# Minibinder variants against a Cohnella GAF domain-containing protein

The target was a GAF domain-containing protein from Cohnella.

Target sequence: MIEQGIREAILAILATLRAELGCDFCAIGLTEAPLLNLRWPVASGQTNERYAGISEKPGRGLSASVLKIGRAMPFSMPELLYSRRLQEYPLLLAEDLRAAYAVPLYFGHSPSGILIAGDRRKRVYRTDERRIVAAAGERIAALLTGLSSAGSM

Starting minibinder: SILTNEELAAKLRDIKRKGETMTLAEINEILKNHDVWVFIKDNDGNYGQYDEDADDDADFIDDDDELVIVAVFFDGDGNVVLFLTIKGQQ

Computed backbone of the complex, before any changes:
């Protein structure tokens, strides 16, 4: 559960990120104890509410690629379809994301969340855009760990 | 008037059928003139999206490498999707 003031701050960061990148969709994913399934508590640019009902098992999709490895990486729907892995990425399916870039959110030493930006069209995320996503991820991770003091949110 | 996405796909499928290869320069020309997804298999066996201005280095690809077409199809928006490997790649 994310505290309401922190939720609102994250939503503002996501909305700003969408405007800065000109992308269609942004969201954060967090692992939820005890099973550590990946949930999507905050999104911007969604076209429906399906993202909020997604629960992704560890070891699949974004959990296996971004969280387990701890690496920022791009995703392309045609490649996922070709490799027969698209069904492991329900968020991309729910929001019809053709291209995405996801970064891990670090709470201490290990990643426990994901920031994803995505588009409903063909796109490549360039170095400067990847850095913008990563910087937004660092700000969100700081909010979630309380490094920004709970009273300021 | 000029080449449509369907005509491009047909040409790429013909190249594949004939067992012909392509150069990176030819791929760059396609990207310049068309809205096409291009994926090239890297040395780890993973397909990465290729774009002439992409930040991920294509330094595993030499300008003289022969690129083999593995698949040609369309995305849901009618864009051509092209999958390539480097000839002789493991």
């Amino acid at each position: 559960m994310i505290e309401q003031g922190i939720r609102e701050a994250i939503l503002a960061i996501l909305a700003t990120l969408r405007a800065e990148l000109g992308c269609d969709f942004c969201a954060i994913g967090l692992t939820e104890a005890p099973l550590l399934n990946l949930r999507w508590p905050v999104a911007s640019g969604q076209t429906n509410e399906r993202y909020a009902g997604i629960s992704e098992k560890p070891g699949r999709g974004l959990s296996a690629s971004v969280l387990k490895i701890g690496r920022a990486m791009p995703f392309s729907m045609p490649e996922l379809l070709y490799s027969r892995r698209l069904q492991e990425y329900p968020l991309l399916l729910a929001e019809d994301l053709r291209a995405a870039y996801a970064v891990p959110l670090y709470f201490g030493h290990s990643p426990s969340g994901i920031l994803i930006a995505g588009d409903r069209r063909k796109r490549v995320y360039r170095t400067d855009e990847r850095r913008i996503v990563a910087a937004a991820g660092e700000r969100i991770a700081a909010l979630l760990t309380g490094l920004s003091s709970a009273g300021s949110m | 008037s000029i080449l449509t996405n369907e005509e491009l796909a047909a040409k790429l499928r013909d190249i594949k059928r004939k067992g012909e290869t392509m150069t990176l320069a030819e791929i760059n020309e396609i990207l310049k003139n068309h809205d096409v997804w291009v994926f090239i298999k890297d040395n780890d066996g993973n397909y990465g999206q290729y774009d002439e201005d992409a930040d991920d280095d294509a330094d595993f690809i030499d300008d003289d490498d022969e690129l083999v077409i593995v698949a040609v199809f369309f995305d849901g928006d009618g864009n051509v999707v092209l999958f390539l490997t480097i000839k002789g790649q493991q």

Every structure and change in binding described here was predicted by computation, and none was measured.

The first trial made the mutation W37Q in the binder's first strand, where Trp37 lay against the target's Ser76, Pro78, Arg98 and Lys122. The predicted verdict was a severely impaired binder, so the starting design remained the current lead. The variant could not be placed reliably on the target. Glutamine probably could not replace a broad ring able to cover both a proline and the long stems of basic side chains.

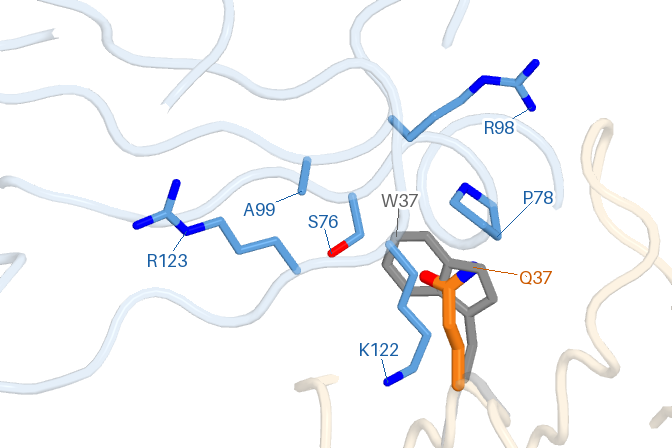
W37Q laid onto the earlier pose, with the old side chain in gray, the new one in orange and target residues, including Ser76, Pro78, Arg98 and Lys122, in blue. Each close-up shows one of several predicted models, with close polar atoms joined by dashes; the text follows the consensus of the predictions, so the two can differ.

The second trial paired V36Y with Y47H. The binder's Val36, in a loop, grazed target Lys122, while its Tyr47, in the second strand, rested on target Tyr82. The outcome was a predicted loss of binding. Tyr36 made a backbone hydrogen bond to target Lys122, but binder Asp35 lost its salt bridge to that lysine, and His47 only brushed target Glu79. Either the lost aromatic packing or the lost charge pair could have been responsible.

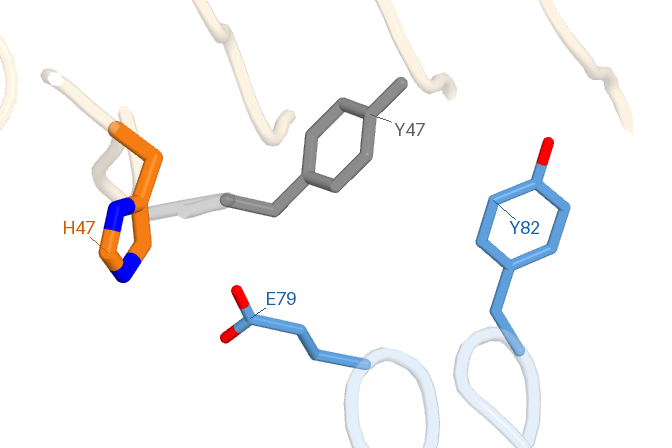
Y47H beside the target's Glu79 and Tyr82.

Next came V70S and N79Q, in the third and fourth strands. The binder's Val70 had only marginal contact with target Tyr82, as did its Asn79 with target Lys122. The pair had no real effect on modelled binding and was not kept. Both replacements stayed just as peripheral, which suggests that these side chains contributed little.

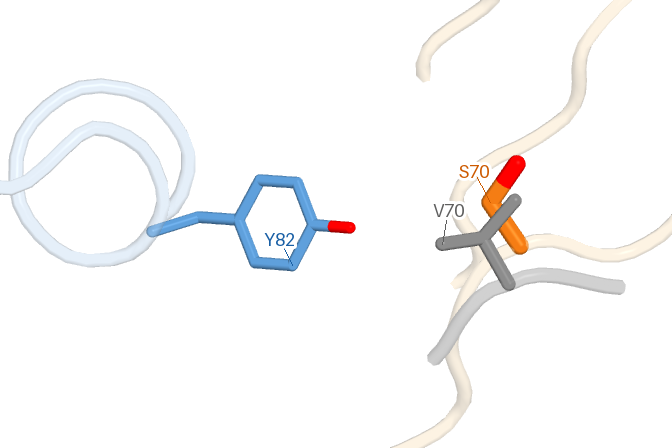
V70S near the target's Tyr82.

The fourth trial, I61L, changed a loop residue with no lasting target contact. The computed verdict was an equivalent binder, and the current lead stayed as it was. Leucine made no consistent contact either, so this swap of similar hydrophobic side chains presumably left the interface alone.

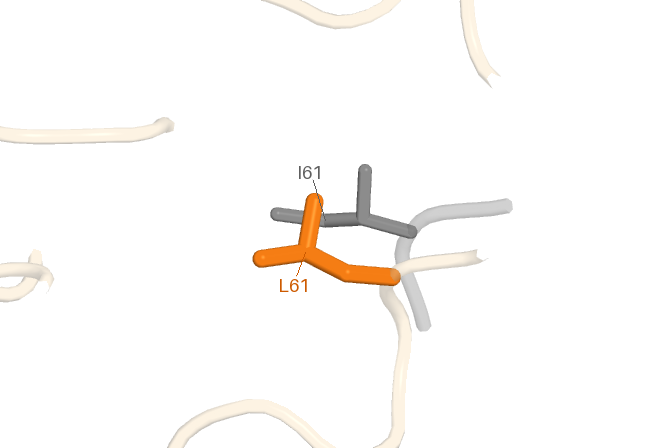
I61L, with no target residue close enough to draw.

The fifth trial introduced G76D at a loop glycine that skimmed the target's Arg98. The outcome was a predicted gain in binding, and this variant became the current lead. Asp76 also only skimmed that arginine, so the contacts did not explain the gain. A loose attraction between opposite charges may have helped in this version of the binder.

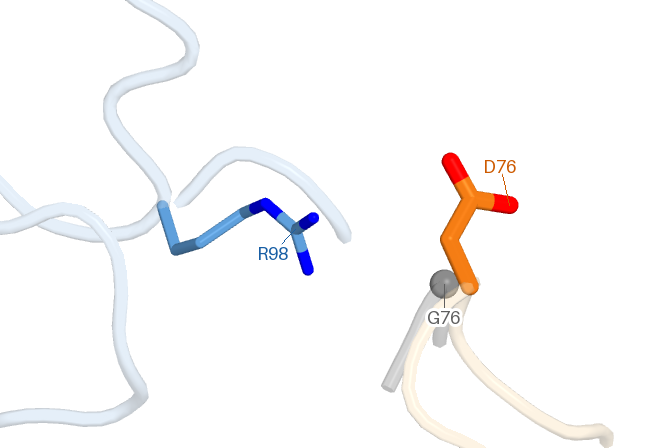
G76D near the target's Arg98.

The sixth trial added V36A and F73N. Binder Val36 was at the fringe of target Lys122, and binder Phe73, in the third strand, pressed against target Tyr82. The combination was favorable for predicted binding, and both mutations joined Asp76 in the current lead. Ala36 remained at the fringe, and Asn73 kept only faint contact with the target tyrosine. Elsewhere, binder Asp56 gained a hydrogen bond to target Thr127, while binder Asp53 lost a salt bridge to target Arg126. The binder may have settled a little differently, but neither mutation could be credited alone.

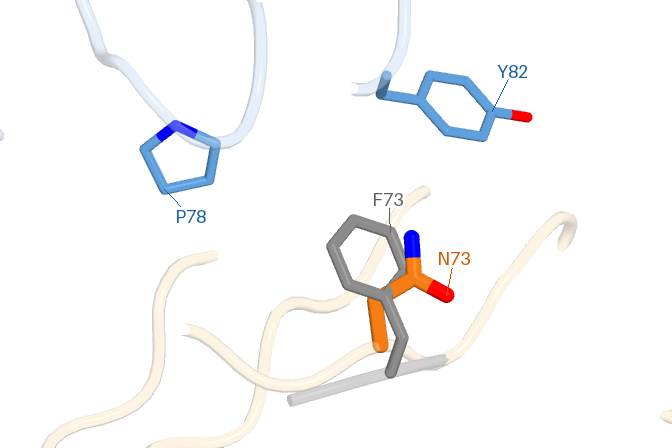
F73N with the target's Pro78 and Tyr82.

The seventh trial combined Y47H, D53Y and F83V. The binder's strand residues Tyr47 and Phe83 both lay against target Glu79 and Tyr82, and its loop residue Asp53 had a backbone hydrogen bond to target Arg126. The predicted verdict was a greatly impaired binder. No dependable bound arrangement emerged. Shrinking both aromatic residues on the same helical patch was a plausible cause, though the bulky tyrosine in the loop may also have mattered.

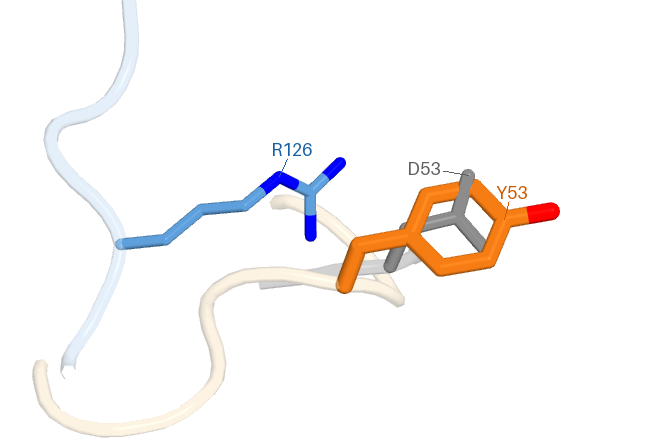
D53Y laid onto the earlier pose, beside the target's Arg126.

The eighth trial brought in A54G, A71M and D76N. The binder's loop residue Ala54 sat against target Val124, its third-strand Ala71 met target Tyr82, and its Asp76 grazed target Arg98. The outcome was a gain in computed binding, and all three mutations passed into the current lead.

Gly54 now made a backbone hydrogen bond to target Arg126, Met71 lay against target Tyr82, and Asn76 brushed target Met77 and Arg98. Binder Asp55 gained packing and a backbone hydrogen bond with target Arg126, plus a hydrogen bond to the backbone of target Thr127, while binder Asp53 and Asp56 gave up their hydrogen bonds to those residues. Glycine's flexibility may have let the loop refit, and methionine may have covered the tyrosine better, but their contributions were not separated.

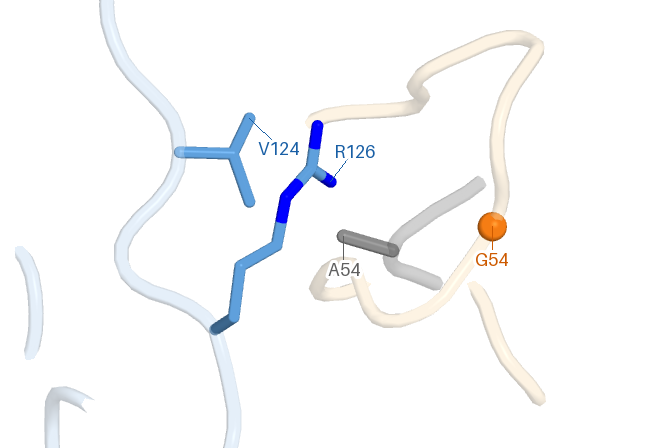
A54G with the target's Val124 and Arg126.

The ninth trial made Q49L in the second strand, where Gln49 hydrogen-bonded to target Ser76 and leaned on target Val124. The mutation was strongly unfavorable for predicted binding. Leu49 kept the valine contact but lost the hydrogen bond. Binder Asp55 also loosened its hold on target Arg126 and Thr127, and new packing by binder Phe39 on target Pro78 and binder Asp51 on target Val124 did not compensate. Hydrophobic contact alone was apparently not enough here.

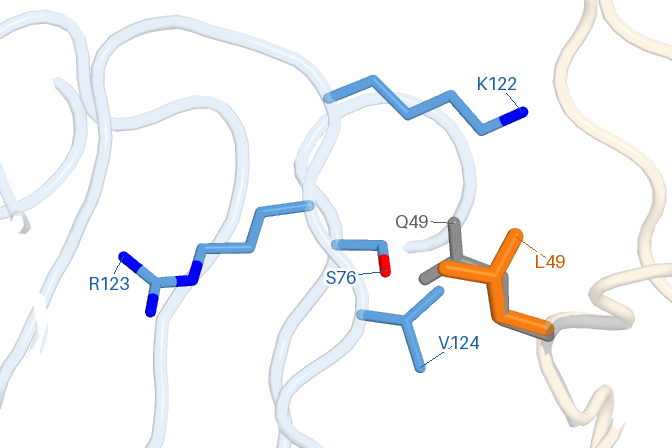
Q49L among the target's Ser76, Lys122, Arg123 and Val124.

The tenth trial combined R13K, Q49E and N76D. On the binder, Arg13 in the first helix had no stable target contact, Gln49 spanned target Ser76 and Val124, and Asn76 lightly touched target Met77 and Arg98. The modelled verdict was a badly impaired binder. Lys13 stayed out of contact, Glu49 preserved the hydrogen bond and packing, and Asp76 lay near the like charge of target Asp96. That repulsion may have hurt, but aspartate had helped at this position earlier, so the cost of partly burying a charge at binder position 49 was also a suspect.

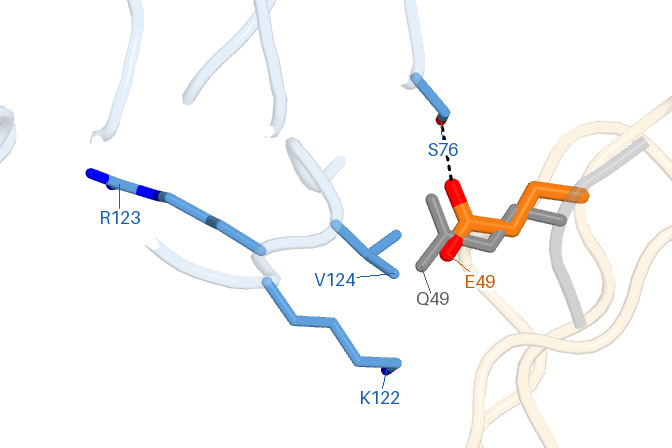
Q49E among the target's Ser76, Lys122, Arg123 and Val124.

The eleventh trial paired A58Y, at a loop position without regular target contact, with M71A, at the methionine resting on target Tyr82. The outcome was a large predicted loss of binding. Tyr58 found no consistent partner, and Ala71 still met the target tyrosine. Binder Phe39 and Asp51 gained some packing, but backbone hydrogen bonds disappeared from binder Ala36 to target Lys122 and from binder Gly54 and Asp55 to target Arg126. Methionine may have helped seat the binder, although Tyr58 could equally have disturbed the loop.

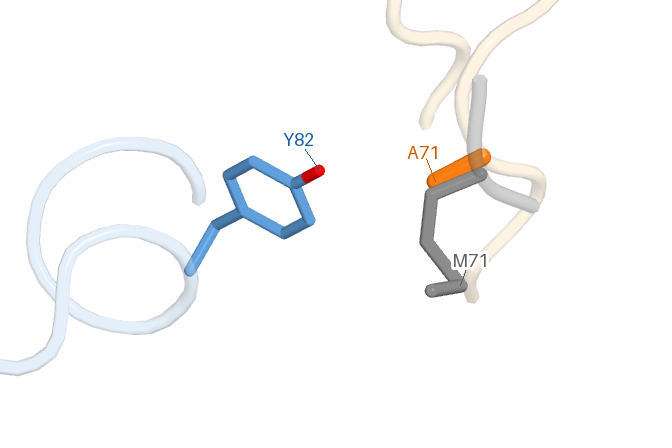
M71A beside the target's Tyr82.

The twelfth trial, D56L, changed a loop aspartate that only grazed target Val124. It was highly unfavorable for computed binding. The variant had no trustworthy placement, and so faint a contact did not explain the loss. The aspartate may have supported the shape of its loop or favored the target's nearby arginines, roles that would not suit leucine.

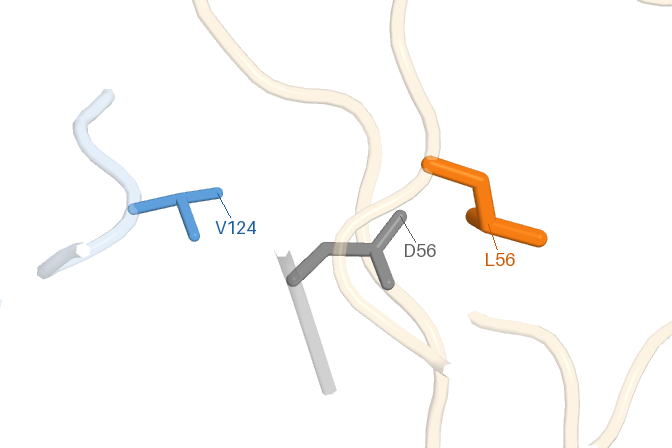
D56L laid onto the earlier pose, near the target's Val124.

The thirteenth trial made D35E, D55E and N73F. Binder Asp35 formed a salt bridge with target Lys122, binder Asp55 packed and hydrogen-bonded along target Arg126 and Thr127 near the like-charged Asp128, and binder Asn73 skimmed target Tyr82. The predicted verdict was a severely impaired binder. Its position on the target was too uncertain to assign contacts. Glutamate keeps aspartate's charge but reaches farther, which may have spoiled a close fit in either loop, and the restored phenylalanine could also have contributed.

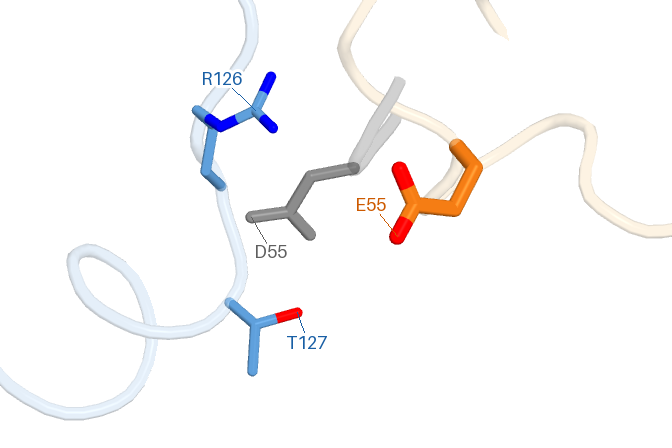
D55E with the target's Arg126 and Thr127.

The fourteenth trial joined W37T and Q49L. The binder's Trp37 covered target Ser76, Pro78, Arg98 and Lys122, and its Gln49 engaged target Ser76 and Val124. The outcome was a steep loss of expected binding. No reliable complex was obtained, probably because the variant lacked both the large ring and the polar amide, each of which had been costly to replace alone.

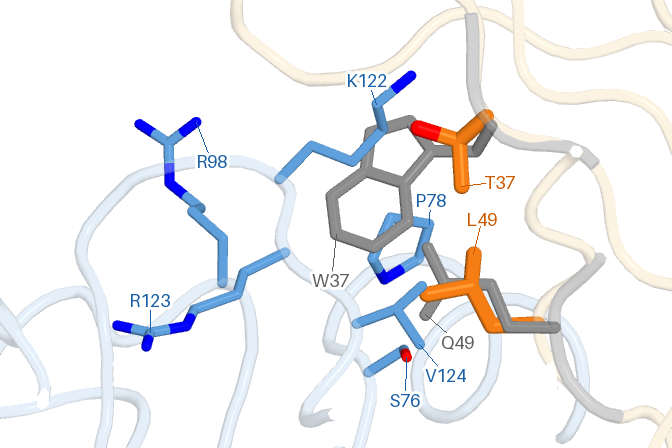
W37T and Q49L laid onto the earlier pose, with target residues including Ser76, Pro78, Arg98, Lys122 and Val124.

The fifteenth trial paired F39E with D55E. The binder's Phe39, in the first strand, rested on target Ser76 and Glu79, while its Asp55 held target Arg126 and Thr127. The pair was very unfavorable for predicted binding. The variant could not be positioned with confidence. An acid in place of a ring beside target Glu79 would plausibly trade packing for repulsion, and the longer Glu55 may have added a poor fit.

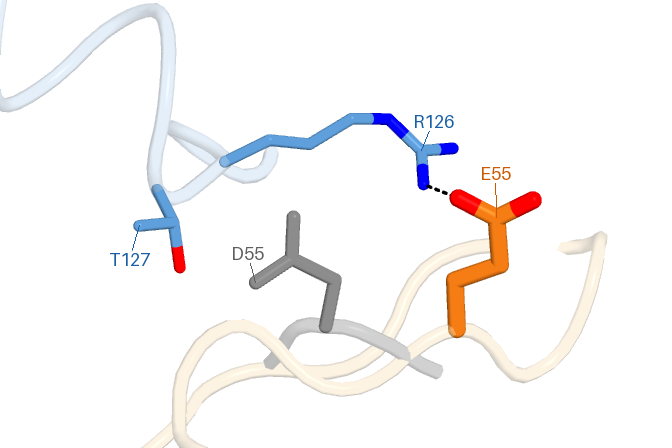
D55E beside the target's Arg126 and Thr127.

The sixteenth trial changed three loop aspartates through D35Y, D55Q and D77Y. Binder Asp35 and Asp77 formed salt bridges with target Lys122 and Arg98, respectively, and binder Asp55 lay along target Arg126 and Thr127. The computed verdict was a greatly impaired binder. It adopted a different pose, in which Tyr35 and Gln55 had no lasting contacts and Tyr77 just reached target Glu138. Together, the aspartates had probably helped set the binder's orientation.

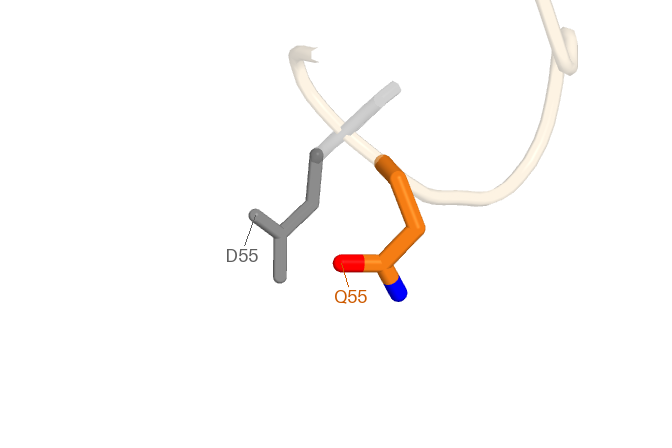
D55Q with the old binder laid onto the new pose and no target residue close enough to draw.

The best design overall came from the eighth trial. It differed from the start by V36A, A54G, A71M, F73N and G76N, and was predicted to be a far better binder.

Final sequence: SILTNEELAAKLRDIKRKGETMTLAEINEILKNHDAWVFIKDNDGNYGQYDEDGDDDADFIDDDDELVIVMVNFDNDGNVVLFLTIKGQQ

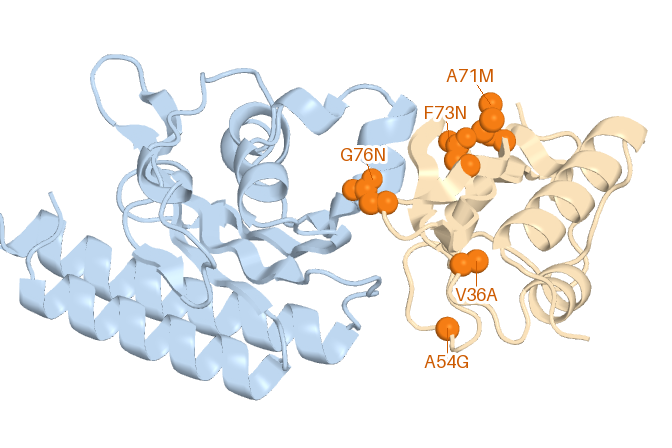
The whole final complex, with the target in pale blue, the binder in pale orange and the side chains that differ from the start as orange spheres.

The predictions favored a binder with large, mostly aromatic side chains on its strands. Binder Trp37 covered target Ser76, Pro78, Arg98 and Lys122, while binder Phe39, Tyr47, Met71, Val81 and Phe83 shared the helical patch of target Pro78, Glu79 and Tyr82. Binder position 49 did best with a neutral amide that could hydrogen-bond to target Ser76.

Around that core, they favored acidic loops. Binder Asp35, Asp51, Asp57 and Asp77 paired with target Lys122, Arg126, Arg130 and Arg98, respectively. The binder's small Ala36 and Gly54 made backbone hydrogen bonds, and its Asp55 fitted along target Arg126 and Thr127.

The clearest changes to avoid, each tested alone, were replacing binder Trp37 with glutamine and putting leucine in place of binder Gln49 or Asp56. With less certainty, because the mutations came in groups, the predictions also argued against shrinking the binder's Tyr47, Met71 or Phe83, placing acids at its positions 39 or 49, and lengthening or neutralizing its contacting aspartates.